Interviewer: The target is an HPt domain-containing protein from Sphingobacterium, or possibly one domain of it, and the binder is a nanobody.

Target: MPYKIINPDIIKKSMMGNPSLVKQFVEMYLEQSPIDFQALLSGMNNGDKKVIRDSAHHIKPTMQYIGASTLSTAFQELENMGRDELEMDIINTKFQELKLNFELMLEELRSFIIENDKDIK

Starting nanobody: QLQLVESGGGLVQPGGSLRLSCEASGSSFSFAMWAWYRQAPGKQRELVAWILFFDGTKYADSVKGRFTISRDNAKNTVYLQMNSLRPEDTAIYYCAAEMIMGGGLTDHWGKGTPVTVSS

Structure prediction before any mutation:
Amino acid sequence: MPYKIINPDIIKKSMMGNPSLVKQFVEMYLEQSPIDFQALLSGMNNGDKKVIRDSAHHIKPTMQYIGASTLSTAFQELENMGRDELEMDIINTKFQELKLNFELMLEELRSFIIENDKDIK
Amino acid sequence: QLQLVESGGGLVQPGGSLRLSCEASGSSFSFAMWAWYRQAPGKQRELVAWILFFDGTKYADSVKGRFTISRDNAKNTVYLQMNSLRPEDTAIYYCAAEMIMGGGLTDHWGKGTPVTVSS
Repeated sequence: MPYKIINPDIIKKSMMGNPSLVKQFVEMYLEQSPIDFQALLSGMNNGDKKVIRDSAHHIKPTMQYIGASTLSTAFQELENMGRDELEMDIINTKFQELKLNFELMLEELRSFIIENDKDIK
Repeated sequence: QLQLVESGGGLVQPGGSLRLSCEASGSSFSFAMWAWYRQAPGKQRELVAWILFFDGTKYADSVKGRFTISRDNAKNTVYLQMNSLRPEDTAIYYCAAEMIMGGGLTDHWGKGTPVTVSS
């Protein structure tokens, strides 16, 4: 199945190429990244451009470890919008597109685990 | 050039403690993934502990509850606190870091610090 957001080649090379550790990394990423995204969502709901900037800045580099370059760029743009204090309707338009891709990323990571789970003996 | 330097190894009695340090030179590693590995004579190198950029941690079963990995990003340093040491913990301990550099994932290794747990 082709992946649109993540890059499985980058993910498989993480953790010194150890498949068991790669799986654990992706599982922990799946657990933690929605929590980090909740901070961004709170910034959006409150119109808090500093929180939007800071949350996007925190999340952005983590996208590189799963090869999600499109999302990394989108978080950079969102960080810039928050830093530059653009109007919230402009920021929200970008955020809604980013949110859809973030949700697709989570689905792709779950599929990655299933497709790359350890072989039965 | 990026270098990792381990320190804090040595000889310790069973039940004792050591704190290993790994200092990175040359750049900030705030978003690196860090690990400690060890290699006993005649054995394969094995993962001991790792810490992710969001501070998620994982430990080998043989060290859970006894070892703690932590990091100080201001000092570019990762630590391994080793308590309740046993003779089977005797090994050369290696620090490793993974980070994105120049569009790719790169792995960096220290030269190792020996730990001996003996009476």

What is the site like?

Designer: It is mostly helical. The target offers nonpolar and aromatic surface at L21, F25, M28, Y29, P61 and Y65, polar groups at Q24, Q32 and D36, and a loop carrying S14, M15 and M16. All structures and binding outcomes here are computed, not measured. Numbering runs sequentially along each chain and follows no antibody scheme.

Interviewer: True or false: L105W, in CDR3, strengthens predicted binding.

Designer: False; it is essentially unchanged. L105 rests against target S14 and Y65. Tryptophan keeps both, reaches target I10 and K13, and hydrogen-bonds to the I10 backbone. Binder K58, E98 and I100 lose some packing, which may offset that gain. The start remains our working design.

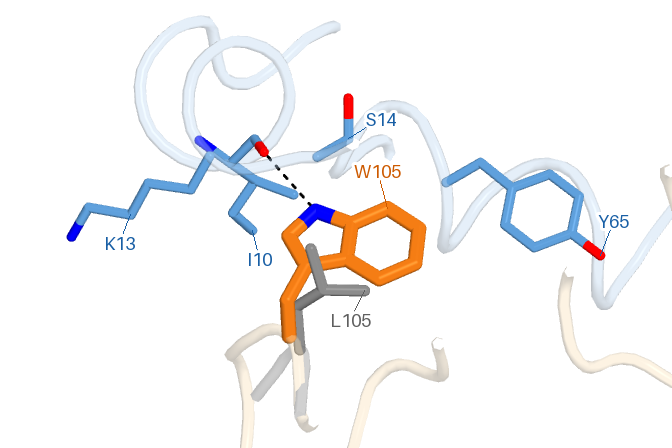
L105W beside target I10, K13, S14 and Y65, with the old side chain gray, the new one orange and target residues blue. Dashes in these pictures mark polar contacts in a single prediction; some don't hold up in repeat predictions, and the text doesn't count them.

Interviewer: Can D107E, also in CDR3, out-bind the working design?

Designer: No, it ties in the predictions. Either acid lies against target M16, so the extra methylene seems to offer little. D107 stays.

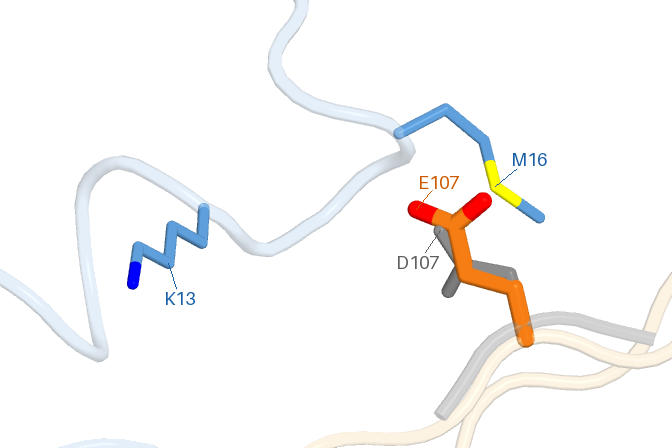
D107E with target K13 and M16.

Interviewer: Describe the predicted binding consequence of E98N, in CDR3.

Designer: Decline. Glutamate fits against the target loop from S14 to M16 and hydrogen-bonds to the backbone of M15 and M16. The shorter, neutral asparagine only grazes that loop, probably lacking the reach for those bonds.

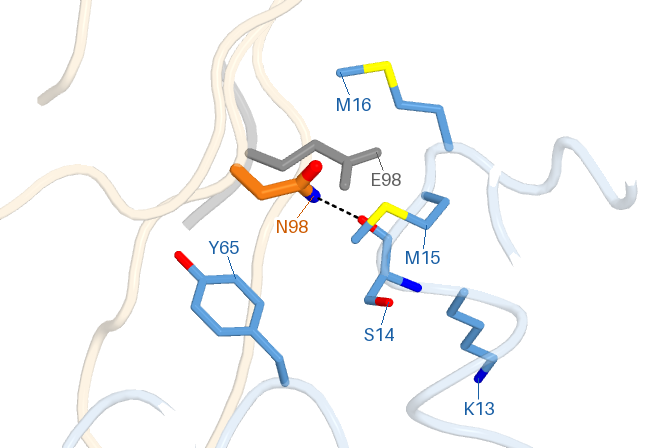
E98N with target K13, S14, M15, M16 and Y65.

Interviewer: True or false: F53L, in CDR2, strengthens binding.

Designer: False; predicted binding gets weaker. F53 nestles among target F25, Y29, T62 and Y65, and leucine may fill that aromatic patch less well. This design has no reliable pose, so its contacts are unknown.

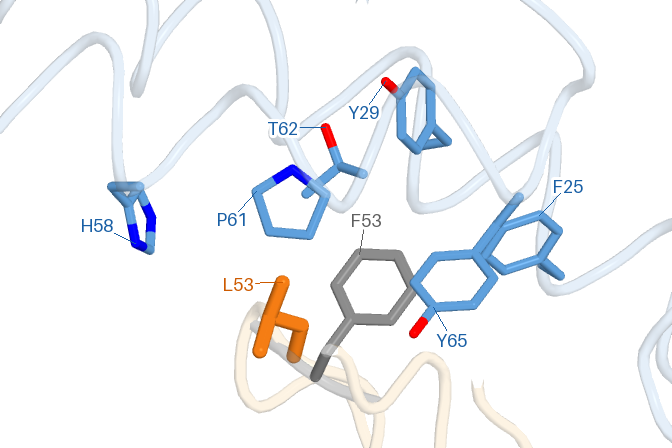
F53L with target F25, Y29, T62 and Y65.

Interviewer: Can F31Y, in CDR1, beat the working design?

Designer: No, a tie is predicted. Both residues touch target P61 and form a backbone hydrogen bond to target Y65. Tyrosine adds a hydrogen bond to target H58, which may only repay the cost of taking its hydroxyl out of water.

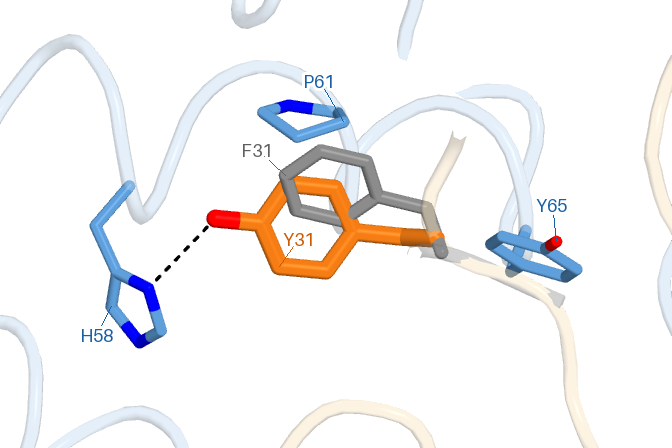
F31Y with target H58, P61 and Y65.

Interviewer: What does G56F in CDR2 do to predicted binding?

Designer: Improvement. Glycine hardly reaches target M28, whereas phenylalanine lies across M28, E31 and Q32. The ring plausibly covers helix surface that glycine leaves open. Other contacts rearrange too, with binder F54 leaving target Y29 and meeting D36. G56F joins the working design.

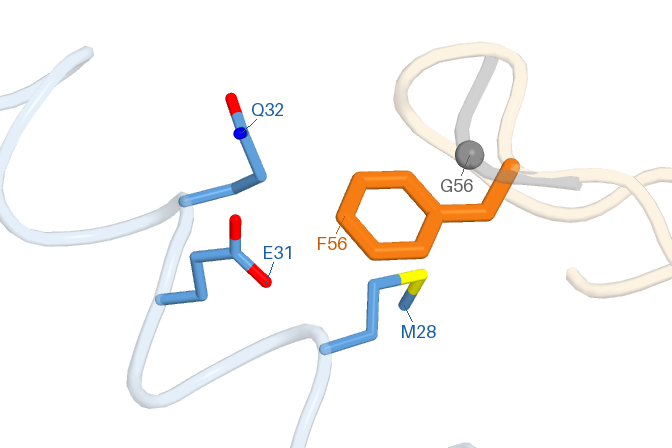
G56F with target M28, E31 and Q32.

Interviewer: True or false: adding K58Y, in CDR2, strengthens binding.

Designer: True, modelled binding improves. Lysine hydrogen-bonds to target Q24, while tyrosine settles against target M16 and L21, nonpolar partners that suit a ring. The pose shifts and binder W50 also meets target M16, so the benefit may be spread across the interface. The working design now carries G56F/K58Y.

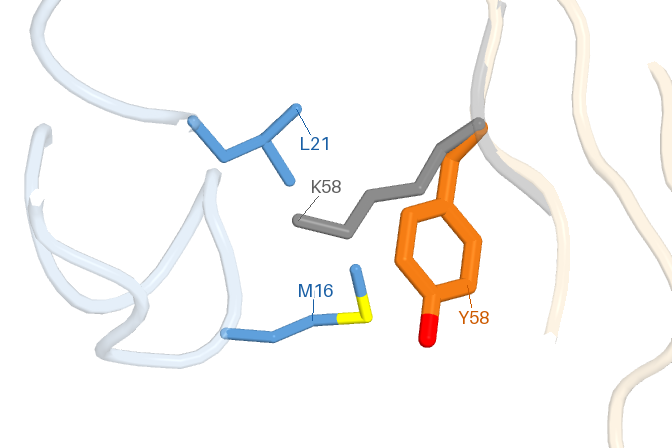
K58Y with target M16 and L21, the old binder laid onto the new pose.

Interviewer: Can L52G, in CDR2, out-bind that design?

Designer: No, it is predicted to fall far short. L52 presses against target F25 and Y65. Glycine removes the side chain and may loosen the loop, though there is no dependable pose to check that against.

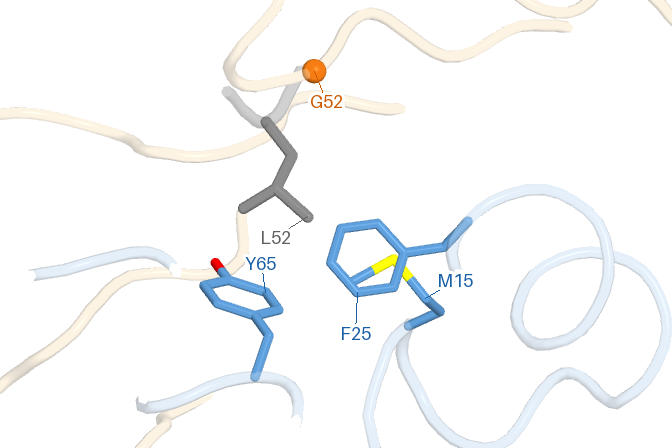
L52G with target M15, F25 and Y65.

Interviewer: What is your word for the predicted effect of E98K, in CDR3?

Designer: Decline, and a large one. In the working design, E98 hydrogen-bonds to target Y65. Lysine loses that bond and touches target S14 as the pose shifts. Taken with E98N, this suggests that both glutamate's reach and its acidic group may matter.

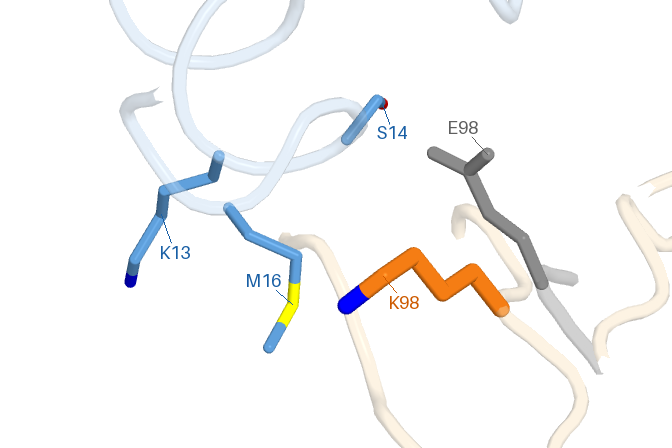
E98K with target K13, S14 and M16, the old binder superimposed on the new pose.

Interviewer: True or false: F53T, in CDR2, tightens binding.

Designer: False; computed binding gets much weaker. In a shifted pose, threonine keeps target T62 and Y65 and gains a backbone hydrogen bond to Y65, but loses F25 and Y29. As with leucine, the missing ring is the likely problem.

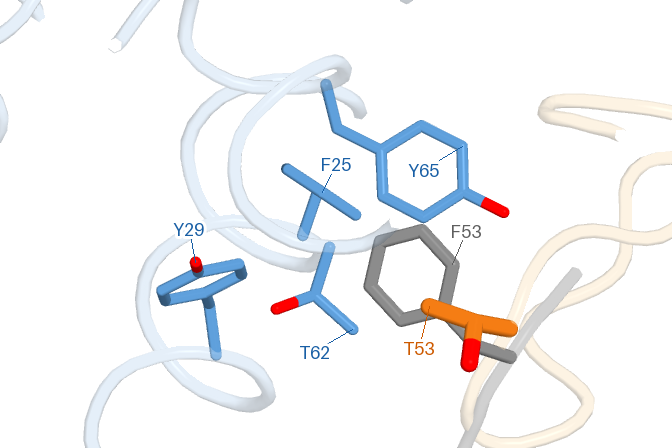
F53T with target F25, Y29, T62 and Y65.

Interviewer: Can Y58N, in CDR2, outdo the working design?

Designer: No, its predicted binding falls short. Asparagine trades the ring's contacts with target M16 and L21 for a hydrogen bond to target Q24, and the pose moves. Lysine also bonds to Q24, so that bond seems worth less than tyrosine's packing.

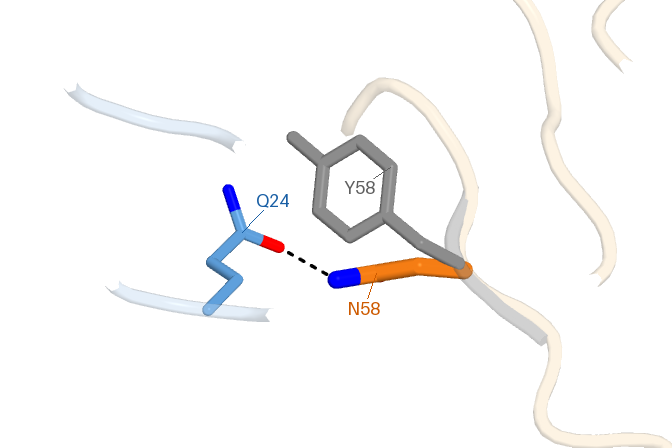
Y58N with target Q24, the old binder laid onto the new pose.

Interviewer: Sum up the expected effect of F56Y, in CDR2.

Designer: Decline. In the current pose, F56 sits among target L21, Q24, F25 and M28. With tyrosine the binder docks differently, placing the ring against target M28, Y29, Q32 and T62, with a hydrogen bond to D36. Perhaps the hydroxyl is poorly accommodated in the former, largely nonpolar spot.

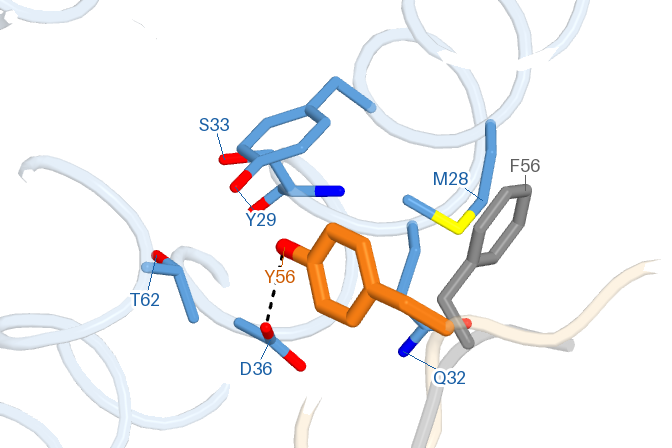
F56Y with target M28, Y29, Q32, D36 and T62, the old binder overlaid on the new pose.

Interviewer: True or false: L52M, in CDR2, strengthens binding.

Designer: False; the prediction is essentially unchanged. Methionine retains target F25 and Y65 and adds M15. A similarly sized hydrophobic side chain apparently does the same job, and leucine stays.

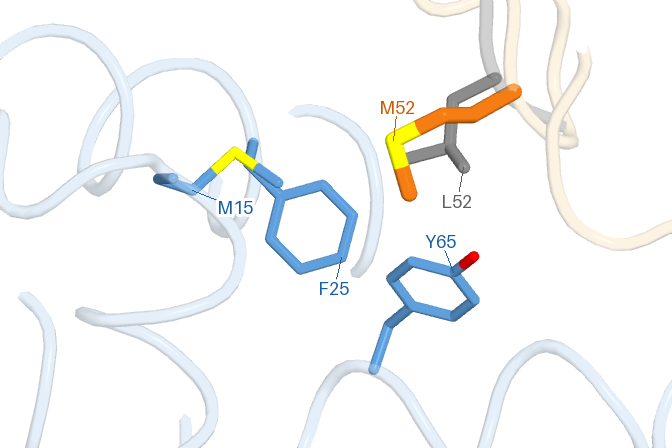
L52M with target M15, F25 and Y65.

Interviewer: Can Y58H, in CDR2, out-bind the working design?

Designer: No, it falls far short in the predictions. Histidine keeps target L21 but loses M16, and binder M33 parts from target Y65. A smaller, more polar ring may suit this patch poorly, though the contacts hardly explain so large a drop.

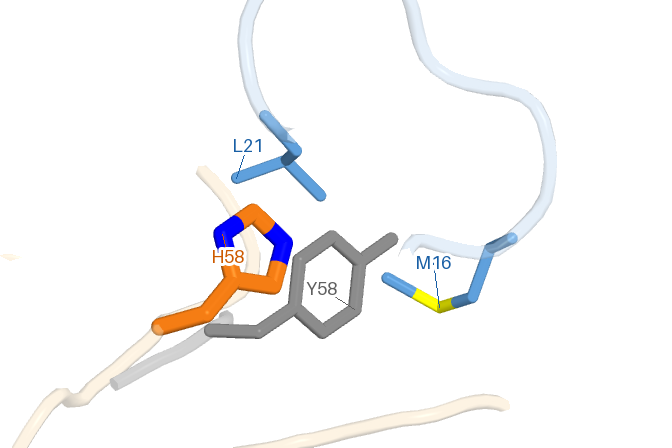
Y58H with target M16 and L21.

Interviewer: What is the predicted binding consequence of I100V, in CDR3?

Designer: None. Isoleucine touches target P61, while the smaller valine merely brushes target Q64 and Y65. That P61 contact seems to contribute little. I100 stays.

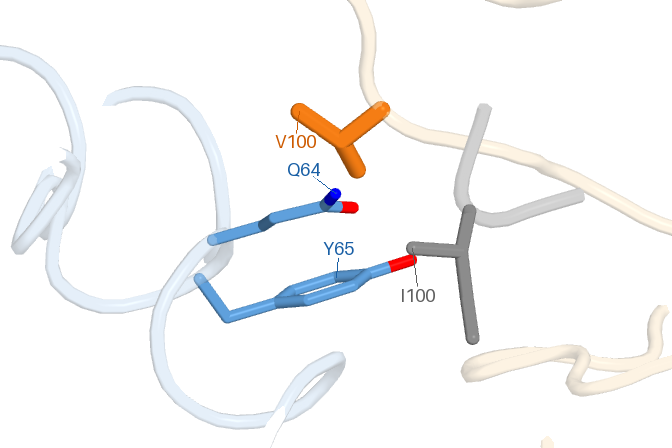
I100V with target Q64 and Y65, the old binder laid onto the new pose.

Interviewer: True or false: M33S, in CDR1, improves binding.

Designer: False; binding is expected to weaken. Methionine leans on target Y65, and serine hydrogen-bonds to it instead. The bond apparently cannot replace the lost nonpolar bulk.

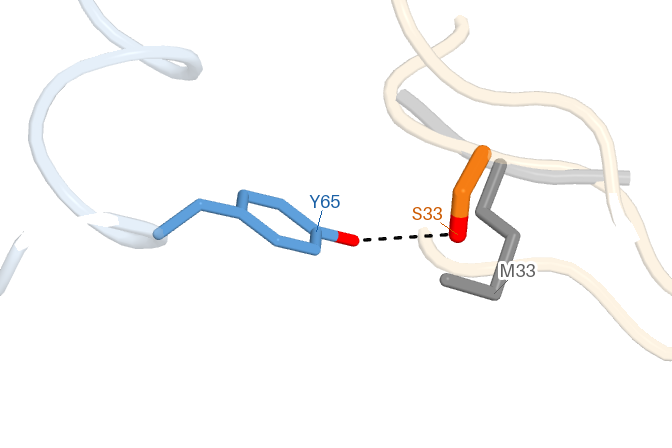
M33S with target Y65.

Interviewer: Can F54W, in CDR2, beat the working design?

Designer: Yes, it is predicted to. Tryptophan keeps phenylalanine's contacts with target M28, Y29, Q32, S33 and D36, adds T62, and hydrogen-bonds to D36. Its indole offers a broader face and an NH donor, so it probably helps by adding a bond while preserving packing. The pose shifts too, bringing binder framework residue Y37 against target M16. This substitution is carried forward.

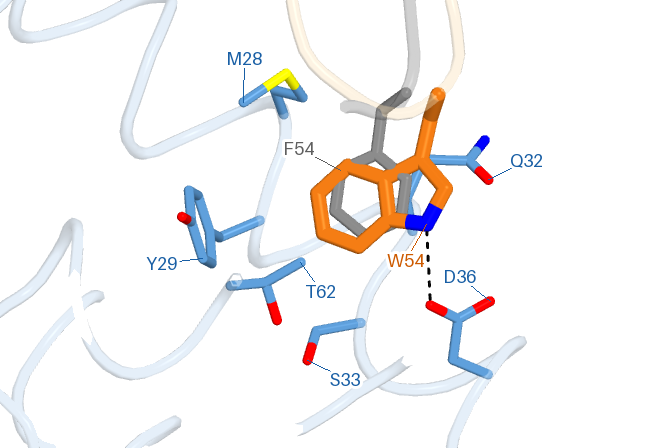
F54W with target M28, Y29, Q32, S33, D36 and T62.

Interviewer: Give me a verdict on the predicted effect of Y58W, in CDR2.

Designer: Decline, a steep one. Y58 now lies against target L21 and Q24. Tryptophan contacts target M16 and L21, but the pose shifts: binder M33 loses target F25 and Y65, and binder Y37 loses target M16. The larger ring may fit only at the expense of those contacts.

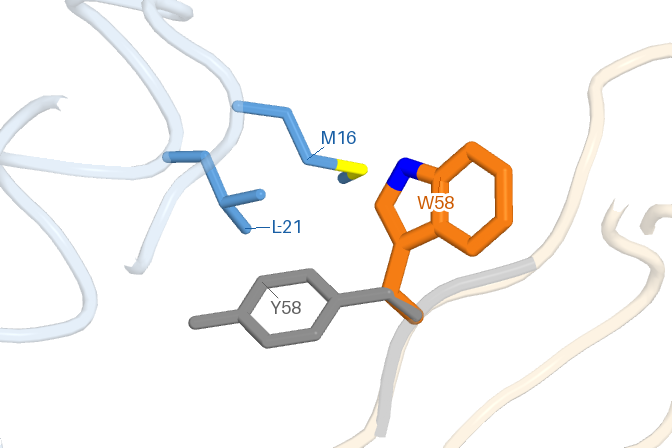
Y58W with target M16 and L21, the old binder superimposed on the new pose.

Interviewer: True or false: L52P, in CDR2, strengthens binding.

Designer: False; predicted binding is far weaker. Leucine now touches target M15 and M28, and proline keeps only M28. Binder F56 also loses target E31 and Q32, suggesting that proline's constrained backbone disturbs the loop.

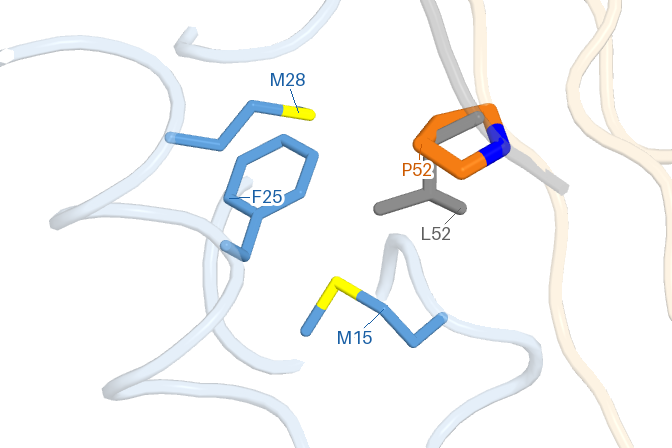
L52P with target M15, F25 and M28.

Interviewer: Which design comes out best overall?

Designer: F54W/G56F/K58Y, with all its substitutions in CDR2. It is predicted to bind far better than the start, and its interface is modelled with confidence.

Its sequence: QLQLVESGGGLVQPGGSLRLSCEASGSSFSFAMWAWYRQAPGKQRELVAWILFWDFTYYADSVKGRFTISRDNAKNTVYLQMNSLRPEDTAIYYCAAEMIMGGGLTDHWGKGTPVTVSS

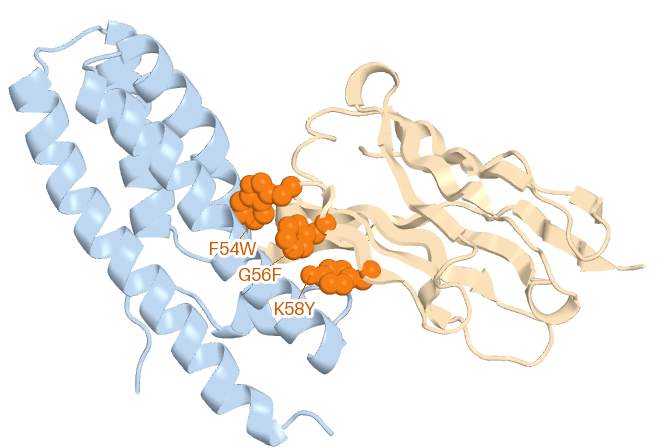
The whole final complex, with the target pale blue, the binder pale orange and the F54W/G56F/K58Y side chains as orange spheres.

Interviewer: So what does this target want from a binder?

Designer: The predictions favor an aromatic CDR2 against the target's helices. Binder F53 meets target M28, Y29 and Y65, while binder W54 combines broad packing with a hydrogen bond to target D36. Binder F56 covers target M28, E31 and Q32, and binder Y58 rests on target L21 and Q24. The particular ring matters, since tyrosine at 56 and histidine or tryptophan at 58 all fare worse.

Around those rings, the predictions favor leucine or methionine at binder position 52, methionine at 33 against target F25 and Y65, and glutamate at 98 to reach the backbone of target M15 and M16. Binder positions 31, 100, 105 and 107 tolerate the substitutions tried, without gain. The predictions argue against glycine or proline at 52, removing the ring at 53, asparagine or lysine at 98, and trading packing at 33 or 58 for a small polar residue's hydrogen bond.